Substitutions in a minibinder against a C_GCAxxG_C_C family protein

The target is a C_GCAxxG_C_C family protein from the Terrabacteria group.

Target sequence: MSKVQEAVVCFNESFSCSQAVFSTYATQFGLDKETAFRVSASFGGGMARMGDTCGAVTGAFMVIGLKYGKTRAEDEDSKERTFQVVQEFVSRFRECNGSIICRDLLGCDISTKDGAKKAKEHNLFNTICPNLVKNSAQLLEEILNL

Starting binder sequence: DEEKLKLAYIATALNALMEAPEEYKAAQLKFLKEAVKETGIKITKEAFDEIVEKARKIQKKQYENGQASDYDKLSEEELEKIKDELIKEFNQ

Folding the sequences together gives this model.
Amino acid sequence: MSKVQEAVVCFNESFSCSQAVFSTYATQFGLDKETAFRVSASFGGGMARMGDTCGAVTGAFMVIGLKYGKTRAEDEDSKERTFQVVQEFVSRFRECNGSIICRDLLGCDISTKDGAKKAKEHNLFNTICPNLVKNSAQLLEEILNL
Amino acid sequence: DEEKLKLAYIATALNALMEAPEEYKAAQLKFLKEAVKETGIKITKEAFDEIVEKARKIQKKQYENGQASDYDKLSEEELEKIKDELIKEFNQ
């Protein structure tokens, strides 16, 4: 059953984009929700407000890692599969949104004083990011067959 | 409760529109319409009132946490027009 709506609502409960995406899907792979929140916490705001890779995207990377990631040093097939799935996700996310980078998606660089002020004054996180979470969750479910 | 989740989801989309600067309003209205379509919720007066109440709770929490600076961008008249538009588009 689709969990896209759950991911979007989770974001709206004051969790970051990365926490919303990762925590929604992590339990299917045996990771408890509290651990999922903690692991993904540092990726909000384009990795701790640096305005780099969007948290909705890094949250998705972590889900992909849970499904396909190697756990044995010699498992090159899992490593290659993981990277191919990540690249497919990124390609589709860029088609939908134009970028995977927070400052591009918001139209301002939140790592600067002026950019952070603009994002807050214009409520860009609350107006733009729910749709980014939605699109990330939709792509994850499609690509991973969730 | 699946219906509660659907109403919360629509409320998230409405909050995004309520907080949107003018240049983003068209995109956020589209997001709201997609949320209504995807959930299949019939927009009655009672359902819309509940959605507005949920959206205002979100907005109030965001303002109190210092996460929003100008959160009250829709009048009651504008909300009524949005309700009528949703009813016209999705209930017929």

All structures here are predictions, and every change in binding reflects a computational model's assessment of them, with nothing measured.

Round 1 makes N15Y, F31Y and K73A in the starting binder, the first baseline. F31, in helix 2, rests on target P130 and K134, K73 grazes target N123, and N15 has no lasting contact. The result is a large predicted loss. The variant cannot be placed reliably on the target, so there are no contacts to show which substitution is responsible.

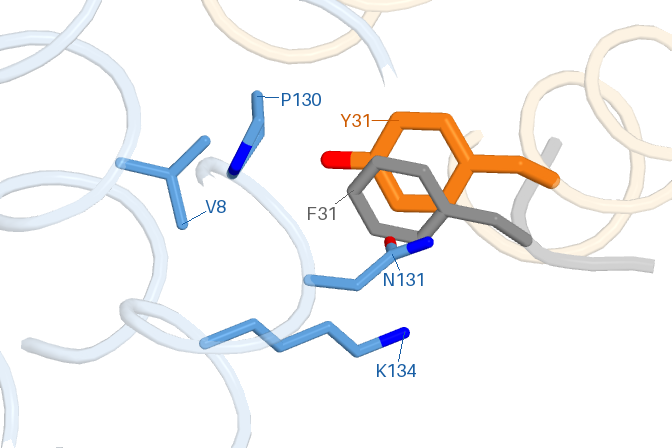
F31Y beside target V8, P130, N131 and K134, with the old side chain gray, the new one orange and target residues blue. Throughout, dashed lines are the polar contacts of just the one model drawn; the text goes by what most predictions agree on, which may be fewer bonds.

Round 2 tries L5A and A16V, both in helix 1. L5 lies across target Q5, E6 and V9, while A16 just reaches target N126 and T127. Predicted binding is much weaker, and no dependable pose emerges. Alanine may give up useful nonpolar contact at position 5, or the branched valine may crowd position 16.

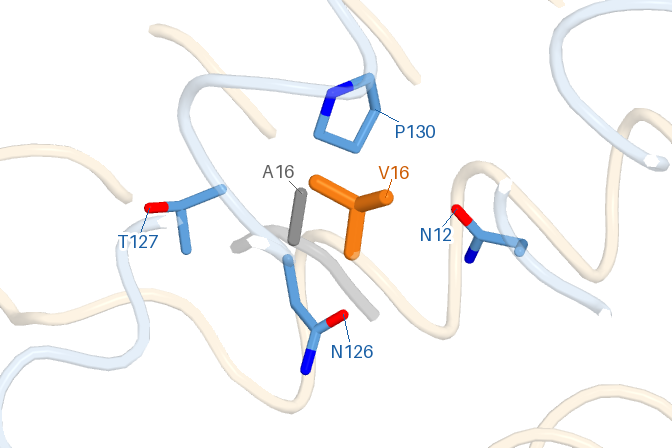
A16V with target N12, N126, T127 and P130.

Round 3 pairs E19Q with A20L. E19, at the end of helix 1, hydrogen bonds to target N126 and, through its backbone, to target N123. A20, in the following loop, sits on target T127. The variant underperforms in silico. Q19 still touches N123 but loses those hydrogen bonds, and L20 stays on T127 while binder Q28 comes away from it. The bulkier leucine may displace Q28.

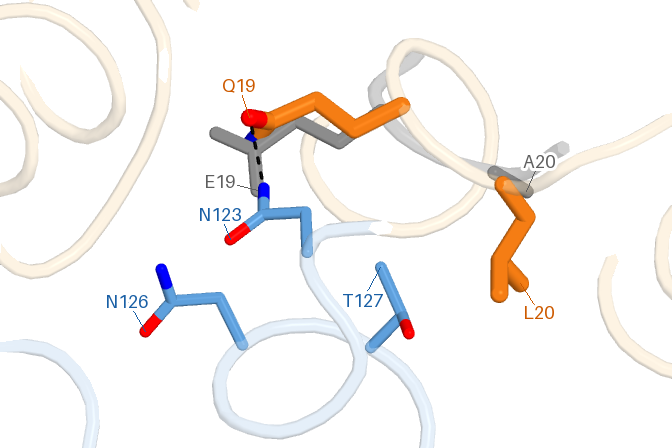
E19Q and A20L with target N123, N126 and T127.

Round 4 introduces Q28N and Q67Y. Q28, in helix 2, packs against target T127 and hydrogen bonds to its backbone, and loop residue Q67 only brushes target S14, K120 and N126. Predicted binding is stronger, and this becomes the baseline. N28 keeps the hydrogen bond with a shorter side chain, and Y67 lies against target K120, although binder E19 loses its hydrogen bonds. An aromatic ring on lysine's aliphatic stem could help, as could a less flexible residue at 28.

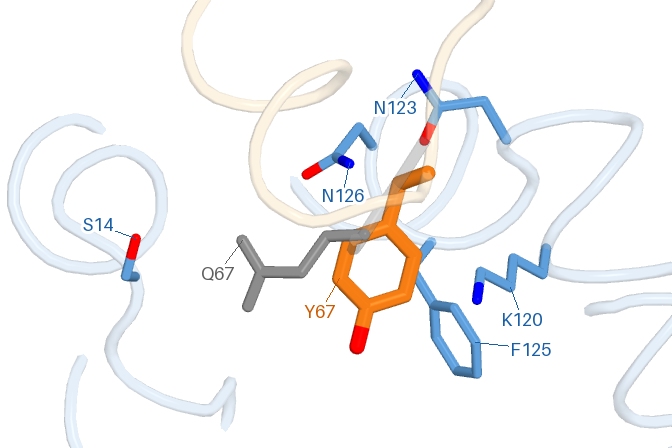
Q67Y with target S14, K120, N123, F125 and N126.

Round 5 combines A16E, A20H and Y24V. In the baseline both alanines rest on target T127, and Y24, in helix 2, meets target I128. The variant is far inferior by the score and has no trustworthy placement. Larger residues may not fit around T127, and valine may be too short to reach I128.

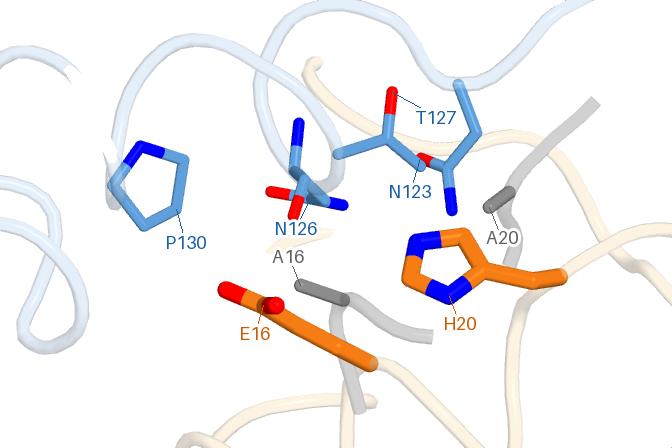
A16E and A20H with target N123, N126, T127 and P130.

Round 6 tests T12L, Y24S and A68L. T12, in helix 1, sits among target V8, N12 and P130 and hydrogen bonds to N12. Y24 contacts target I128, and A68 grazes target N123. A predicted loss follows. L12 keeps the packing without the hydrogen bond, S24 loses touch with the target, and L68 forms a main-chain hydrogen bond with target K120. That bond apparently cannot offset losing the threonine hydroxyl, the aromatic ring, or both.

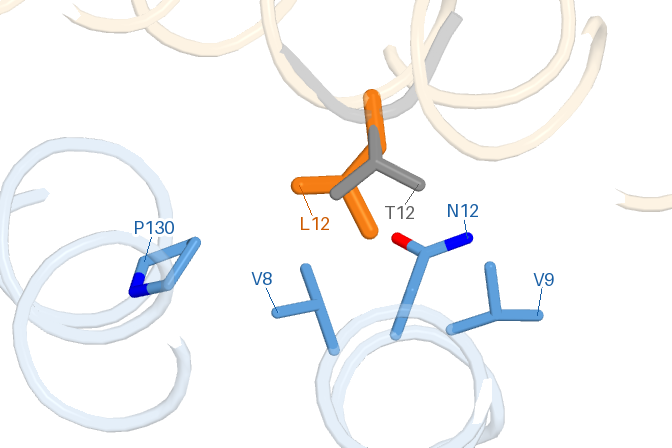
T12L with target V8, V9, N12 and P130.

Round 7 brings E19Q together with I82V and K88E. E19 now only skims target H122, N123 and T127, and I82 and K88, in helix 4, have no steady contact. The variant outperforms the baseline in silico, and all three substitutions carry forward. Q19 packs against target N123 and restores the backbone hydrogen bond to it, while binder P21, Y24 and Q62 pick up target H122, L124 and N126, respectively. Removing a charge at the interface may help, but the helix 4 changes could also contribute. The contrast with round 3 casts suspicion on A20L there, though the backgrounds differ.

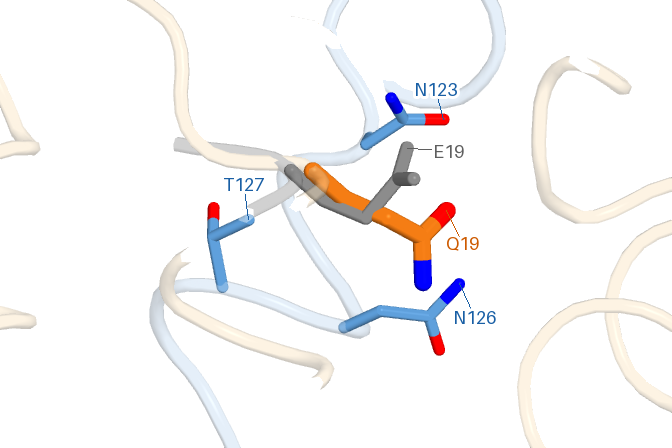
E19Q with target N123, N126 and T127.

Round 8 makes I58T, Y67E and S69T. I58, in helix 3, leans on target N12, and the backbones of Y67 and S69 hydrogen bond to target N126 and N123, respectively. Predicted binding is about the same, so the baseline stays. T58 scarcely reaches N12, E67 hydrogen bonds to target S14, and T69 contacts target K120 and E121, bonding to the K120 backbone. Binder N28 and N65 lose hydrogen bonds, so the gains and losses may cancel.

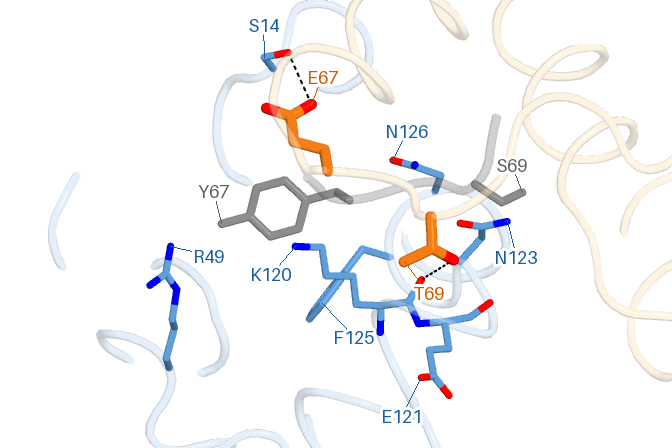
S69T and Y67E with target S14, R49, K120, E121, N123, F125 and N126.

Round 9 pairs L5I with E38K. L5 covers target Q5 and V9, and E38, in helix 2, forms a salt bridge with target K134. The predicted loss is large. I5 retains only Q5, and K38 gives up the bridge and merely grazes Q5. Reversing the charge probably turns attraction to K134 into repulsion, and isoleucine's different branching may account for the lost V9 contact.

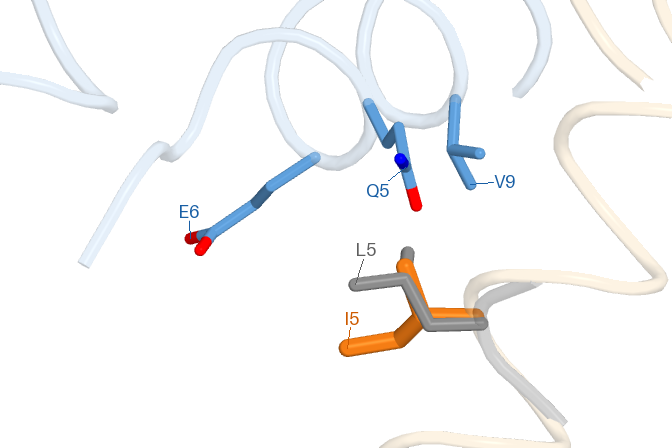
L5I with target Q5, E6 and V9.

Round 10 tries Q19H, F31V and K73Y. Q19 holds target N123, F31 spans target P130, N131 and K134, and K73 lies against target H122. The variant is level with the baseline by the score and is not kept. H19 preserves the N123 contacts, as expected for a hydrogen bond made by the backbone. V31 and Y73 hardly touch the target, but new hydrogen bonds from binder Q59 to target N123 and N126 may compensate.

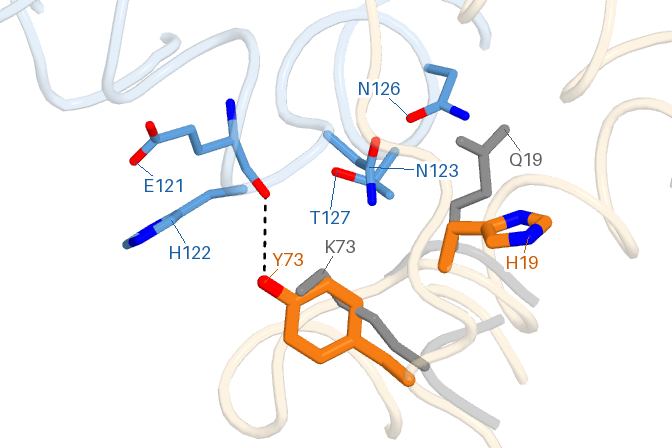
Q19H and K73Y with target E121, H122, N123, N126 and T127.

Round 11 combines L5Y, I58N and G66E. L5 sits on target Q5 and V9, I58 on target N12, and loop residue G66 lightly touches target K120. The design underperforms by a wide margin in silico. Y5 shifts to target E6 and V9, N58 trades packing for a hydrogen bond to N12, and E66 stays marginal. These modest changes do not explain so large a loss, though tyrosine may fit poorly or the loop may need glycine's flexibility.

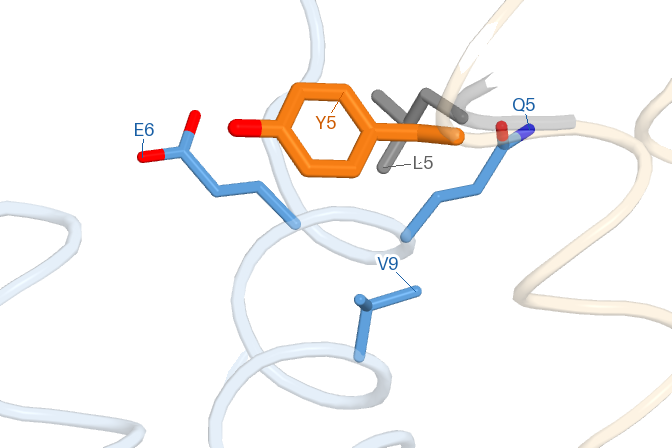
L5Y with target Q5, E6 and V9.

Round 12 introduces A13F, E34D and D72G. Neither A13, in helix 1, nor loop residue D72 has a steady contact, while E34, in helix 2, forms a salt bridge with target K134. The variant is superior by the score and becomes the baseline. F13 reaches target V8, P130, N131 and K134, as binder F31 withdraws from P130 and K134. D34 loses the bridge, G72 makes no steady contact, and binder K61 gains a salt bridge with target E13. A ring covering this partly nonpolar patch is a plausible cause, although A13F is not tested alone.

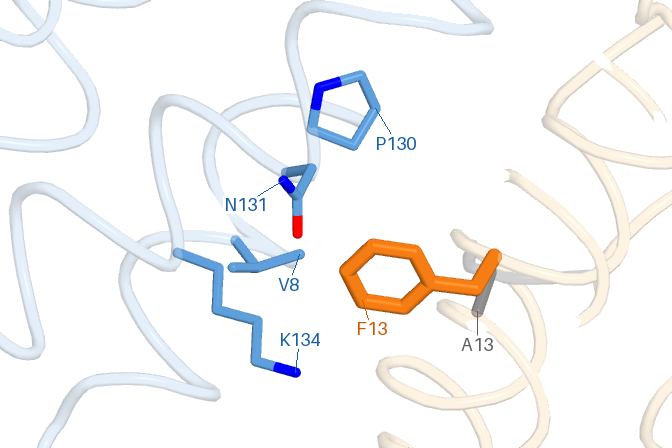
A13F with target V8, P130, N131 and K134.

Round 13 tests Y9V, A16D and D70A. Y9, in helix 1, lies on target Q5 and V8. A16 brushes target N126 and T127, and D70 brushes target N123. Predicted binding is far weaker, with no reliable pose. Removing the ring at 9 or forcing a charge into the space at 16 could each be responsible.

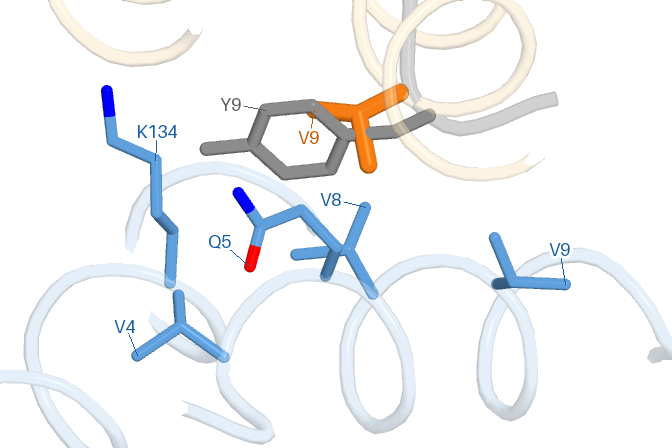
Binder Y9V with target V4, Q5, V8, V9 and K134.

Round 14 makes A16H, F31Q and E38D. A16 is just within reach of target N126 and T127, F31 touches target N131, and E38 pairs with target K134. Together they give a large predicted loss. Q31 and D38 keep their partners, and H16 packs against target N126, T127 and P130 and bonds to the N126 backbone. However, binder F13 loses P130 and N131, and binder A20 loses T127. Histidine may wedge the surfaces apart, which fits the losses seen with other replacements for A16.

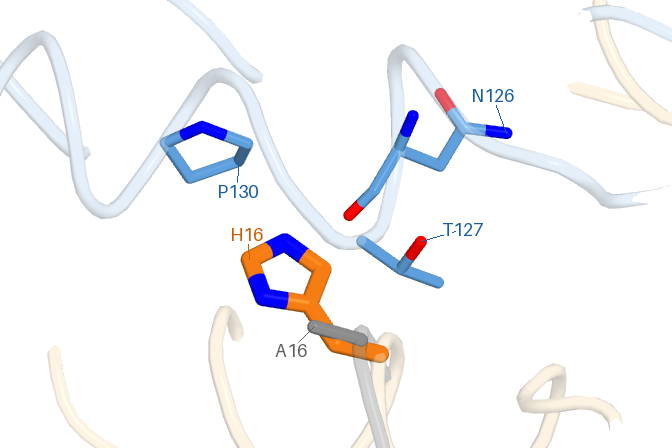
A16H with target N126, T127 and P130.

Round 15 pairs Y24F with I58V. Y24 rests on target L124 and I128, and I58 on target N12. Predicted binding is essentially unchanged, and the baseline stands. Both new residues keep those contacts, though the salt bridge from binder K61 disappears. The ring at 24 seems to serve this hydrophobic patch without needing its hydroxyl.

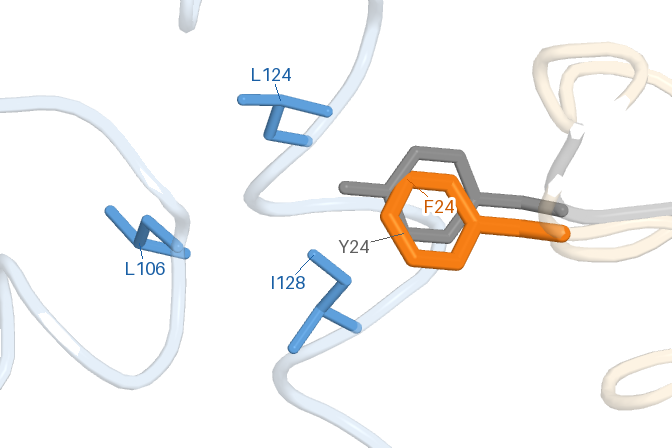
Y24F with target L106, L124 and I128.

Round 16 tries Y9R, A20E and K61S. Y9 contacts target Q5 and V8, A20 contacts target T127, and K61 bridges to target E13. By the score the variant is greatly inferior, and its placement is uncertain. Long charged side chains at 9 and 20 are the likelier causes, since round 15 loses the K61 bridge without evident cost.

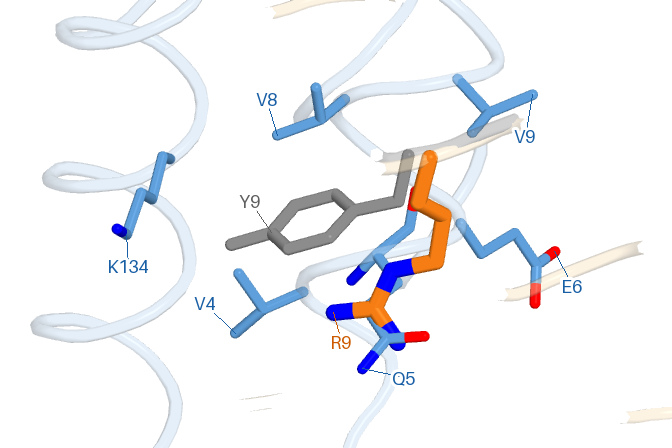
Y9R, laid onto the baseline's pose, with target V4, Q5, E6, V8, V9 and K134.

Round 17 combines A20K, N28E and A68L. A20 sits against target T127, N28 hydrogen bonds to that residue's backbone, and A68 skims target K120, N123 and N126. The variant heavily underperforms in silico. K20 stays on T127 and L68 remains peripheral, but E28 loses the hydrogen bond, and binder F13 and Y24 shed some packing. Glutamate cannot donate a hydrogen bond as an amide can, and lysine may be too large at 20.

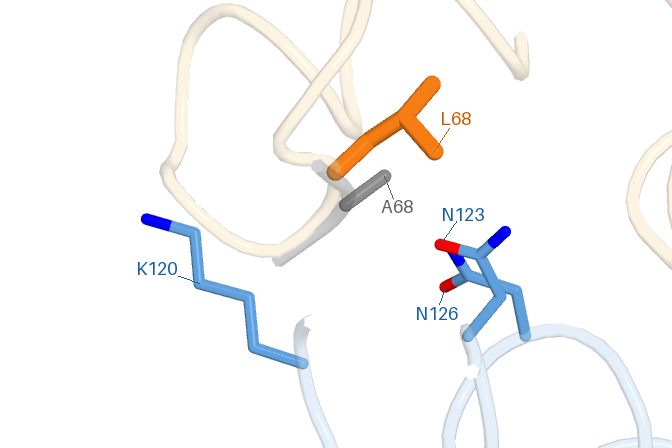
A68L with target K120, N123 and N126.

Round 18 introduces Y9L, F31Y and Q62K. Y9 covers target Q5 and V8, F31 meets target N131, and Q62, in helix 3, hydrogen bonds to target N126. Predicted binding is much weaker. The new residues keep these partners, and K62 also bonds to target N12, but binder L5 loses target Q5 and V9, and binder A8 loses V9. The start of helix 1 may need the tyrosine at 9 to stay seated, although the other substitutions could share the blame.

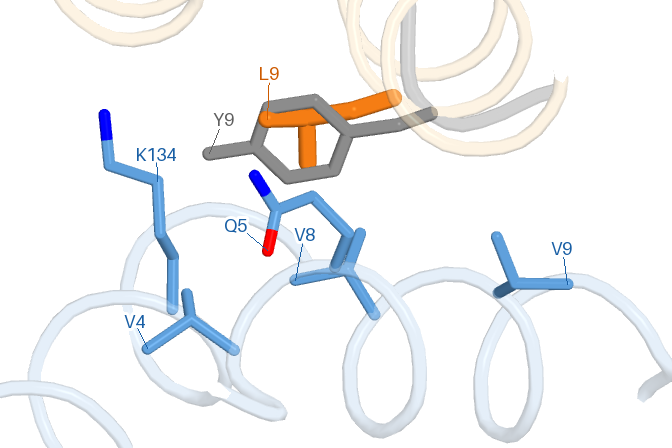
Y9L with target V4, Q5, V8, V9 and K134.

Round 19 tests A8D, Q19N and K61L. A8 touches target V9, Q19 holds target N123, and K61 pairs with target E13. There is no clear predicted gain or loss, and the baseline is retained. Each new residue keeps its partner, with L61 packing against E13 in place of the salt bridge. These positions appear fairly tolerant.

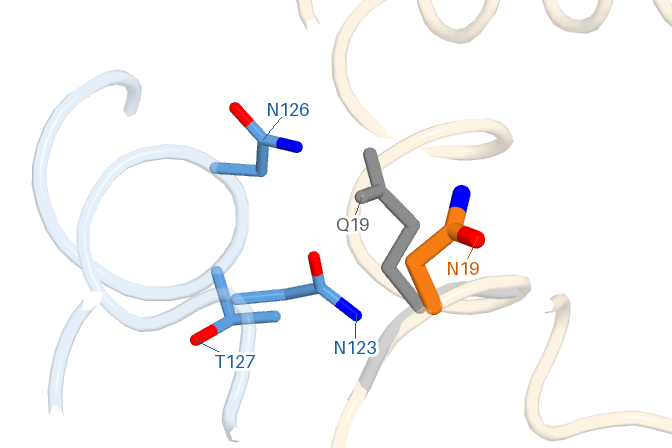
Q19N with target N123, N126 and T127.

The best design is the round 12 variant, carrying A13F, E19Q, Q28N, E34D, Q67Y, D72G, I82V and K88E. Its predicted binding is far stronger than that of the starting binder, and its interface is modelled with confidence.

Final binder sequence: DEEKLKLAYIATFLNALMQAPEEYKAANLKFLKDAVKETGIKITKEAFDEIVEKARKIQKKQYENGYASDYGKLSEEELEKVKDELIEEFNQ

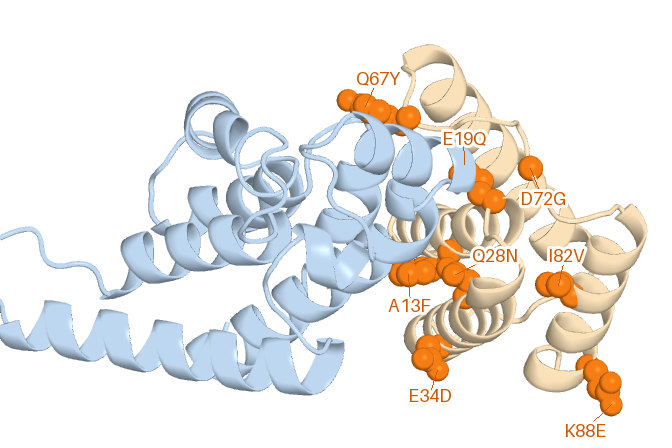
The final complex, with the target pale blue, the binder pale orange and side chains that differ from the start as orange spheres.

The predictions favor a binder whose helix 1 lies closely along target Q5, V8, V9 and N12. That means leucine at binder position 5, tyrosine at 9, threonine at 12 to hydrogen bond with N12, and phenylalanine at 13 to reach across to target P130, N131 and K134. In helix 2 they favor an aromatic ring at 24 for target L124 and I128, an amide at 28 for the target T127 backbone, and glutamate at 38 opposite target K134. Binder positions 16 and 20, facing T127, do best as alanine. Binder Q19, Q62, Y67 and S69 add hydrogen bonds around target N123 and N126, largely through their backbones, which may be why 19, 67 and 69 accept other side chains.

The predictions disfavor bulk or charge at 16 and 20, removal of the ring at 9 or 24, replacement of L5, a negative charge at 28 and a positive one at 38. New hydrogen bonds do not appear to make up for disturbed packing along helix 1. Because every round changes several residues, each of these preferences is an inference from combined substitutions.